The surface this nanobody covers is mostly helical, with a patch of strand and a short loop alongside, and it mixes charged side chains with hydrophobic ones. It belongs to an SCP2 sterol-binding domain-containing protein from Diaphorobacter.

Target sequence: MEQDSLLRIFESIPEHVNRNAHLVHRGRYMNARLKISLADVPYLMEIRDGKIAQLTRTFPLFQTTDLVISAGSDAWAALWEKFPKAGWHDIFALHKRGAMQIEGESQVLFSNLQYLKDVLNTPRLRHGA

Starting nanobody: QVQLQESGGGLVQAGGSLRLSCAASGITGRINSMAWYRQTPGKQRERIAIIYFDGDTDYVDSVKGRFTISRDDAKNTMYLQMNSLIPEDTAVYYCNLLLFSGGTLNWFWGRGTQVTVSS

This is the structural model for those sequences.
């Protein structure tokens, strides 16, 4: 998958999430700022009450965040396939195999575990799932 | 500044067709997606069709097979072809644009156009 297409697919996540009232409700207690990197391209994602309130690429170098999630393009592309391989199928599977780094506040991560997986898996919806 | 202008709404008999247009102007960035929403009084606005940057589309079940979204990239114009219209399609239809500009995603909305389907 082309790098530019990958970034644009990632940038669709706020639309996927914010239109889904059920998903927003499940994440309604999450209020967090995430740094998410696709290869060398970092994004700041703000979640407020389970909605994606903001997604930006330009932000201060020392911007504080609650979670940092980073992976190479191959990992993100594999995550978003219609039928992802076992071990590539969610962010924690990717982390366990060393393909994705997840760092930050444990309470934020584990309190919102399934919500965060579902948020980052929403690009699969484009396959008719 | 970004502006969205809907056109093509109006009154039509059940079984008839309409084509809505949404012309976008003032674009200073890259379009992530364009979508049609509709709203009836007392209900939340519902996204009924979307077209993404790569041409992929998606529809809600109630309009699949009857409505077709398309876009003309040269004109920054999106269309909604609505066939086999039924009275339940009566609503205000809104154009929506998701634009990545200035390093940030932004949502923009049109003012809406009324579609009325009479039996």
């Amino acid at each position: 998958m082309e790098q530019d297409s990958l970034l644009r697919i990632f940038e669709s996540i706020p639309e996927h999430v914010n239109r889904n009232a059920h998903l927003v409700h499940r994440g309604r207690y999450m209020n967090a700022r995430l740094k998410i990197s696709l290869a060398d391209v970092p994004y700041l994602m703000e979640i407020r009450d389970g909605k994606i309130a903001q997604l930006t690429r330009t932000f201060p170098l020392f911007q504080t965040t609650d979670l940092v999630i980073s992976a190479g393009s191959d990992a993100w592309a594999a995550l978003w396939e219609k039928f992802p391989k076992a071990g590539w199928h969610d962010i924690f599977a990717l982390h366990k195999r060393g393909a994705m780094q997840i760092e930050g506040e444990s309470q934020v991560l584990f309190s919102n575990l399934q919500y965060l997986k579902d948020v980052l898996n929403t690009p699969r919806l484009r396959h008719g799932a | 500044q970004v502006q969205l202008q809907e056109s093509g709404g109006g009154l039509v008999q059940a079984g008839g067709s309409l084509r809505l247009s949404c012309a976008a102007s003032g674009i200073t960035g890259r379009i992530n997606s364009m979508a049609w929403y509709r709203q009836t009084p007392g209900k939340q606005r519902e996204r009924i069709a979307i077209i993404y940057f790569d041409g992929d589309t998606d529809y809600v079940d109630s309009v699949k097979g009857r409505f077709t979204i398309s876009r003309d990239d040269a004109k920054n114009t999106m269309y909604l072809q609505m066939n086999s219209l039924i009275p339940e399609d009566t609503a205000v239809y809104y154009c929506n644009l998701l634009l990545f500009s200035g390093g940030t995603l932004n949502w923009f909305w049109g003012r809406g156009t009324q579609v009325t389907v009479s039996s």

All structures and binding changes here are computed predictions, not measurements. Numbering runs sequentially along each chain, with no antibody scheme. Each step makes one substitution in the incumbent, the best design so far.

## Step 1: Asn32 to Lys

Problem: In the binder's CDR1, Asn32 hydrogen-bonds to the backbone of target Arg8 and rests against Ser12. Is the Lys variant worth pursuing for binding?

Solution: No, it is predicted to bind far worse, and no reliable complex emerges. A long, positive side chain probably fits poorly so close to Arg8. Asn32 stays.

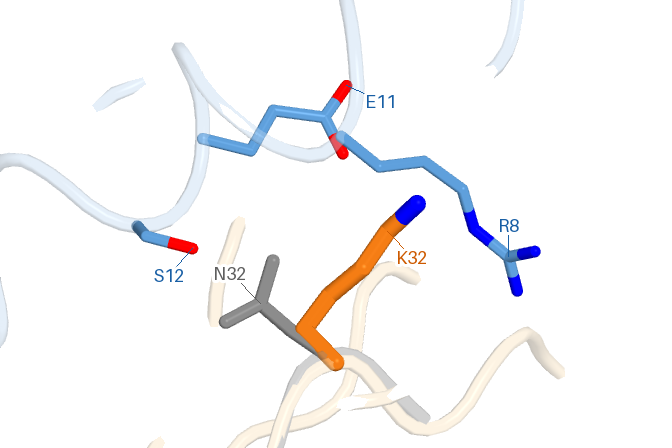
Asn32 (gray) to Lys (orange), laid onto the earlier pose, with target Arg8, Glu11 and Ser12 in blue. Only one of the repeated predictions is pictured each time, with dashes for its possible hydrogen bonds; the discussion ignores those that don't recur across predictions.

## Step 2: Phe100 to Val

Problem: Phe100, in CDR3, lies against target Glu11, Tyr43 and Arg57. Does changing it to Val impair binding?

Solution: Yes, predicted binding is severely impaired. The variant cannot be placed with confidence, perhaps because Val is too short to span those residues. Phe100 stays.

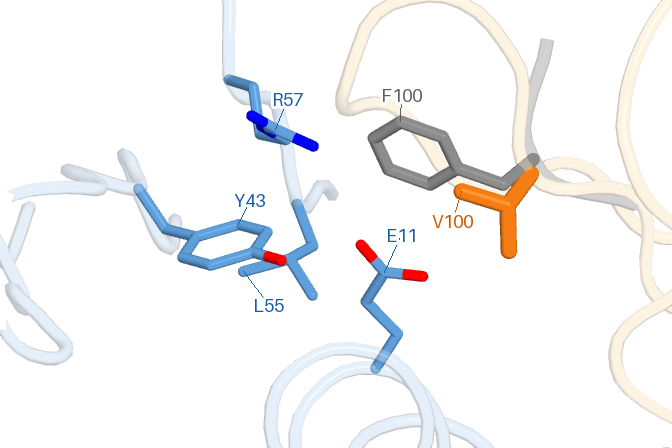
Phe100 to Val, laid onto the earlier pose, with target Glu11, Tyr43, Leu55 and Arg57.

## Step 3: Thr104 to Lys

Problem: Thr104, in CDR3, touches target Thr56. If it became Lys, would binding suffer?

Solution: No, it is expected to hold about steady. Lys touches Thr56 too, which suggests that this contact does not demand one particular side chain. With no clear gain, the incumbent keeps Thr104.

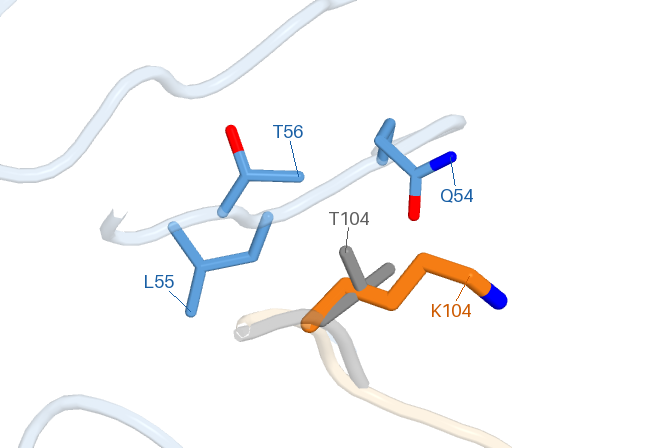
Thr104 to Lys, with target Gln54, Leu55 and Thr56.

## Step 4: Gly103 to Asn

Problem: Gly103, in CDR3, shares a backbone-to-backbone hydrogen bond with target Arg57. Could Asn here cost the binder some of its grip?

Solution: No, the modelled grip tightens. Asn keeps that bond, adds one from its own backbone to target Thr56, and nestles against Arg57. These additions likely fasten CDR3 more securely where the target's strand runs into a loop. Asn103 joins the incumbent.

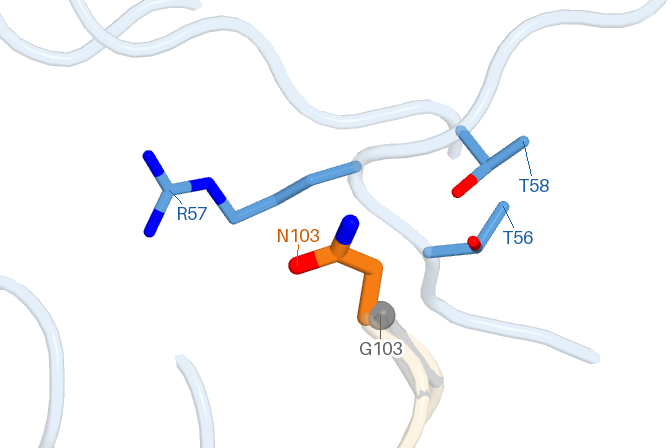
Gly103 to Asn, with target Thr56, Arg57 and Thr58.

## Step 5: Phe53 to Leu

Problem: Phe53, in CDR2, sits against Arg8 and Ile9 on a target helix. Is the Leu variant worth pursuing?

Solution: No, its computed binding is far worse, with no dependable pose. Leu is also hydrophobic, so the size or flat face of the ring may be what matters. Phe53 stays.

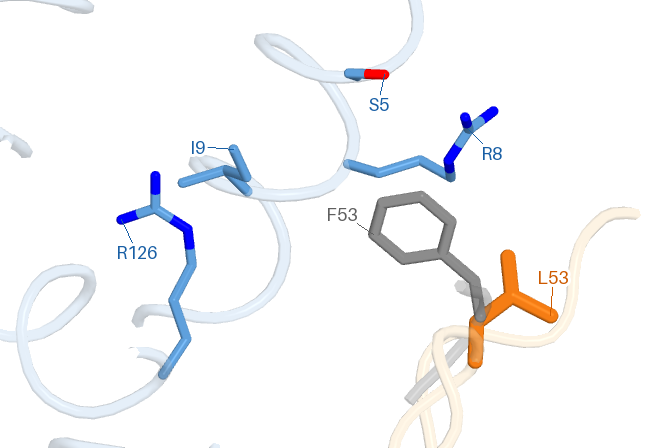
Phe53 to Leu, with target Ser5, Arg8, Ile9 and Arg126.

## Step 6: Asn103 to His

Problem: The binder's Asn103 hydrogen-bonds through its backbone to target Thr56 and Arg57, and leans on Arg57. Does substituting His impair binding?

Solution: Yes, modelled binding is impaired. His preserves the hydrogen bonds but loses the packing against Arg57, possibly because its ring cannot settle where the smaller amide does. Asn103 stays.

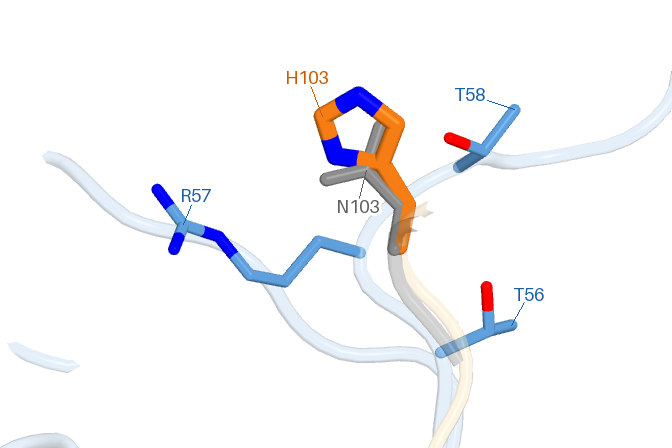
Asn103 to His, with target Thr56, Arg57 and Thr58.

## Step 7: Phe53 to Thr

Problem: The binder's Phe53 covers target Arg8 and Ile9. If Thr took its place, would binding suffer?

Solution: Yes, it is predicted to suffer badly, and the binder's placement becomes uncertain. Like Leu, the small, polar Thr lacks the broad aromatic face that seems to suit this patch. The incumbent stands.

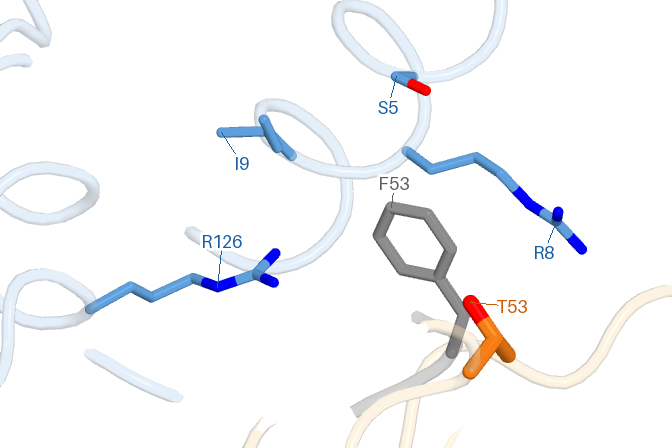
Phe53 to Thr, laid onto the earlier pose, with target Ser5, Arg8, Ile9 and Arg126.

## Step 8: Asp54 to Asn

Problem: Asp54, in CDR2, forms a salt bridge with target Arg126. Could Asn cost the binder some grip?

Solution: Yes, the computed grip loosens sharply, leaving no trustworthy complex. Asn has nearly the shape of Asp but is neutral, so the negative charge is probably the essential feature. Asp54 stays.

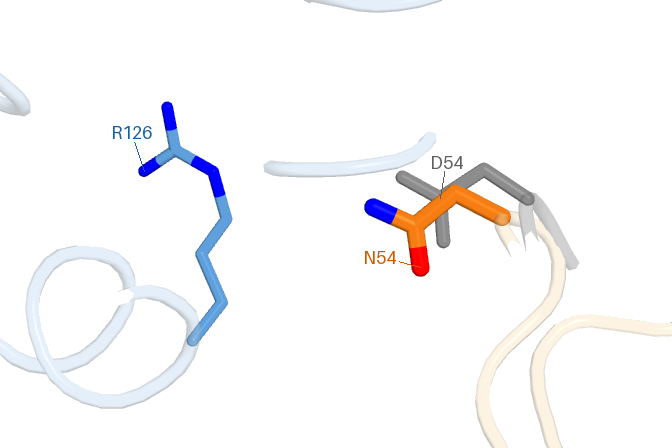
Asp54 to Asn, with target Arg126.

## Step 9: Asn103 to Leu

Problem: The binder's Asn103 meets the target at Thr56 and Arg57. Is a Leu variant worth pursuing for binding?

Solution: No, it is expected to bind far worse, and there is no reliable structure to inspect. Taken with His, this hints that the site favors a compact polar side chain over a bulkier or greasier one. Asn103 remains.

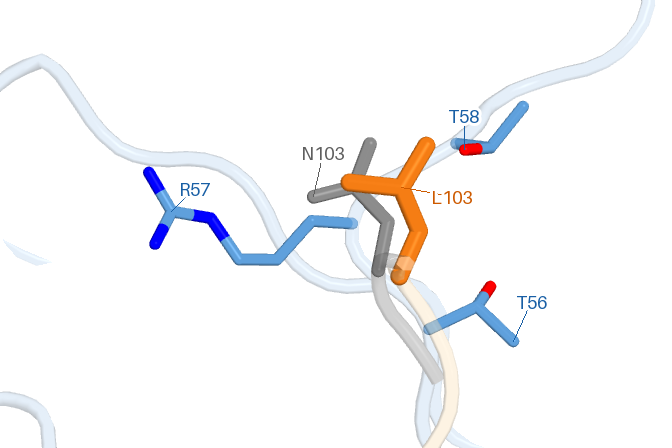
Asn103 to Leu, with target Thr56, Arg57 and Thr58.

## Step 10: Phe100 to Asn

Problem: The ring of binder Phe100 contacts target Glu11, Tyr43 and Arg57. Does replacing it with Asn impair binding?

Solution: Yes, predicted binding falls steeply, without a convincing pose. Although those neighbors have polar groups, a small amide apparently cannot replace the packing surface of a ring. The incumbent is unchanged.

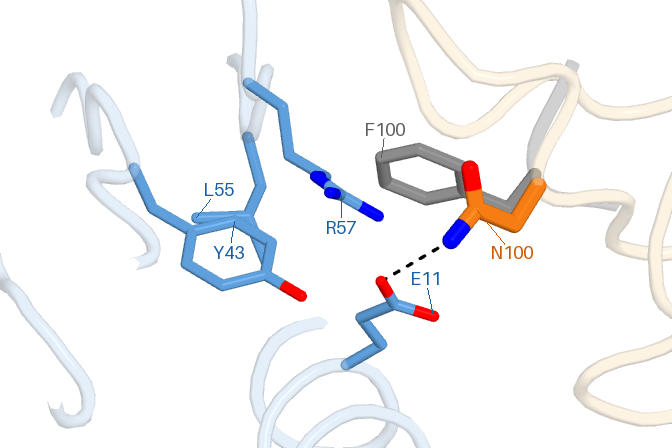
Phe100 to Asn, with target Glu11, Tyr43, Leu55 and Arg57.

## Step 11: Tyr52 to Asn

Problem: Tyr52, in CDR2, rests against target His16 and Arg126. If it became Asn, would binding suffer?

Solution: Yes, modelled binding suffers greatly, and the arrangement of the complex is left in doubt. Asn likely lacks the reach and ring surface to engage both residues. Tyr52 stays.

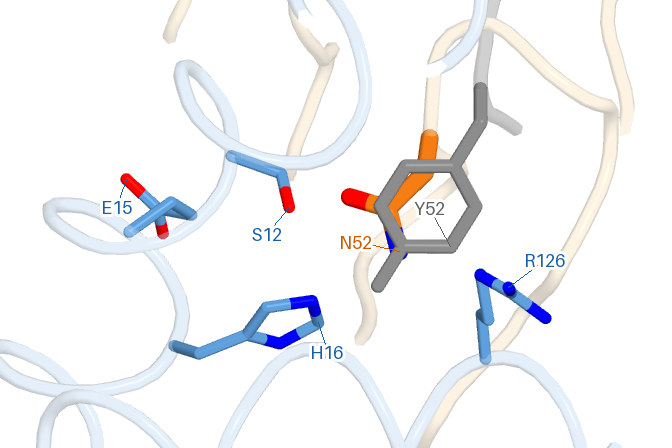
Tyr52 to Asn, with target Ser12, Glu15, His16 and Arg126.

## Step 12: Phe100 to Tyr

Problem: Binder Phe100 sits among target Glu11, Tyr43 and Arg57. Could Tyr cost the binder some of its grip?

Solution: Yes, the predicted grip is far weaker, with no credible pose. Tyr adds only a hydroxyl, which may crowd the site or be buried without a partner. Together with Val and Asn, this suggests a close fit around Phe, which is kept.

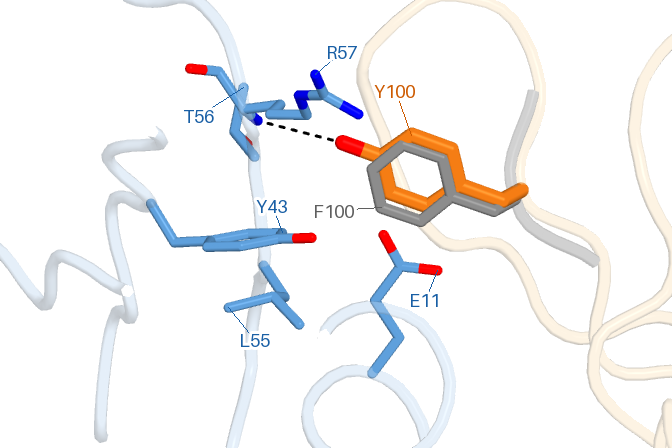
Phe100 to Tyr, with target Glu11, Tyr43, Leu55, Thr56 and Arg57.

## Step 13: Asp56 to Trp

Problem: Asp56, in the binder's CDR2, forms a salt bridge with target Arg126. Is the Trp variant worth pursuing?

Solution: Yes, it is predicted to bind far better. Trp gives up the salt bridge and spreads across target His16, Leu125 and Arg126. Binder Tyr52 leaves Arg126 to touch and hydrogen-bond with target Glu15, while binder Asn32 gains a hydrogen bond to target Ser12.

The large indole probably buries surface that Asp cannot reach, and with binder Asp54 still paired to Arg126, the lost charge may be affordable. Trp56 joins Asn103 in the incumbent.

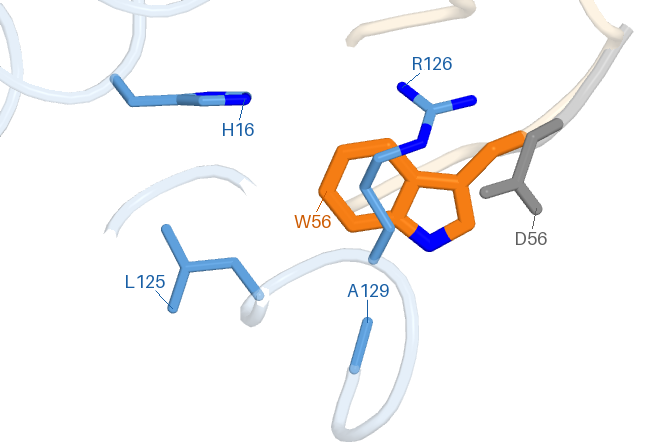
Asp56 to Trp, with target His16, Leu125, Arg126 and Ala129.

## Step 14: Thr57 to Arg

Problem: Thr57, in the binder's CDR2, has no lasting contact with the target. Does changing it to Arg impair binding?

Solution: No, computed binding is left essentially intact. Arg finds no stable partner either, presumably because the position lies outside the interface. Thr57 stays.

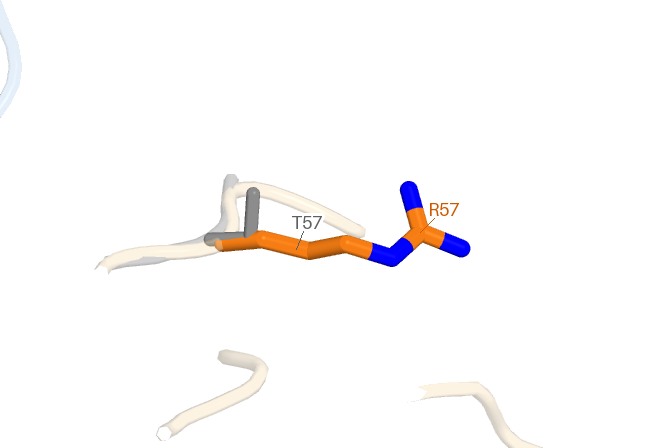
Thr57 to Arg, with no target residue near enough to draw.

## Step 15: Trp56 to Gln

Problem: Binder Trp56 lies across target His16, Leu125 and Arg126. If it became Gln, would binding suffer?

Solution: Yes, it is expected to suffer heavily. Gln only grazes Arg126. Binder Tyr52 returns from Glu15 to Arg126, and binder Asn32 loses its hydrogen bond to Ser12, although binder Leu105 picks up contact with target Glu11. The likely trouble is that Gln offers neither the broad surface of Trp nor the charge of Asp. Trp56 stays.

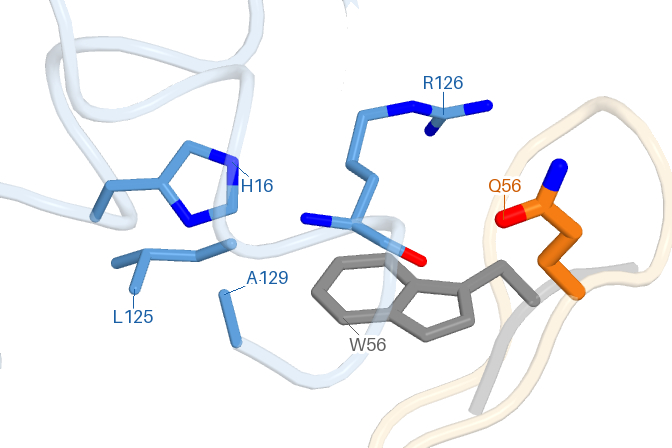
Trp56 to Gln, with target His16, Leu125, Arg126 and Ala129.

## What this target wants

The best design carries Gly103 to Asn and Asp56 to Trp. It is predicted to bind far better than the start, with a confidently modelled interface.

Final nanobody: QVQLQESGGGLVQAGGSLRLSCAASGITGRINSMAWYRQTPGKQRERIAIIYFDGWTDYVDSVKGRFTISRDDAKNTMYLQMNSLIPEDTAVYYCNLLLFSGNTLNWFWGRGTQVTVSS

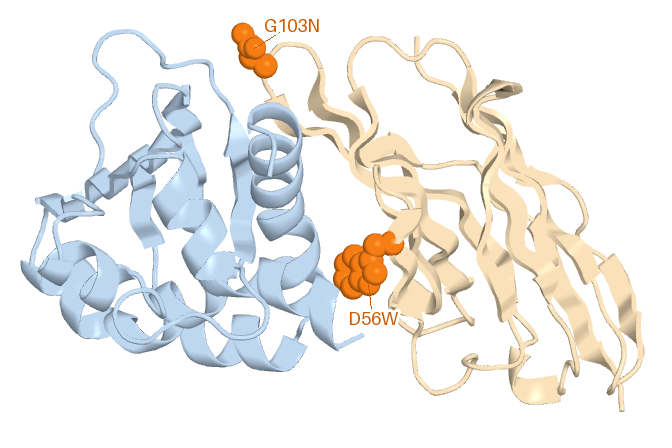
The whole final complex, with the target pale blue, the binder pale orange and its Trp56 and Asn103 side chains as orange spheres.

Against the target's helices, the predictions favor an aromatic CDR2: Tyr52 on target Glu15 and His16, Phe53 on Arg8 and Ile9, and Trp56 across His16, Leu125 and Arg126. They also favor a negative charge at binder position 54, facing Arg126. Salt bridges to the same residue need separate judgment, since neutralizing Asp54 is costly while trading Asp56 for Trp brings the largest predicted gain.

In CDR3, the predictions favor Phe at 100, against target Glu11, Tyr43 and Arg57, and a compact, polar Asn at 103, beside Thr56 and Arg57. In CDR1, they favor keeping Asn32 next to target Arg8 and Ser12. Binder positions 57 and 104 accept the positive residues tried, without clear benefit.

The substitutions to avoid, on these predictions, are smaller nonaromatic residues at binder positions 52, 53, 56 and 100, Tyr at 100, Asn at 54, His or Leu at 103, and Lys at 32.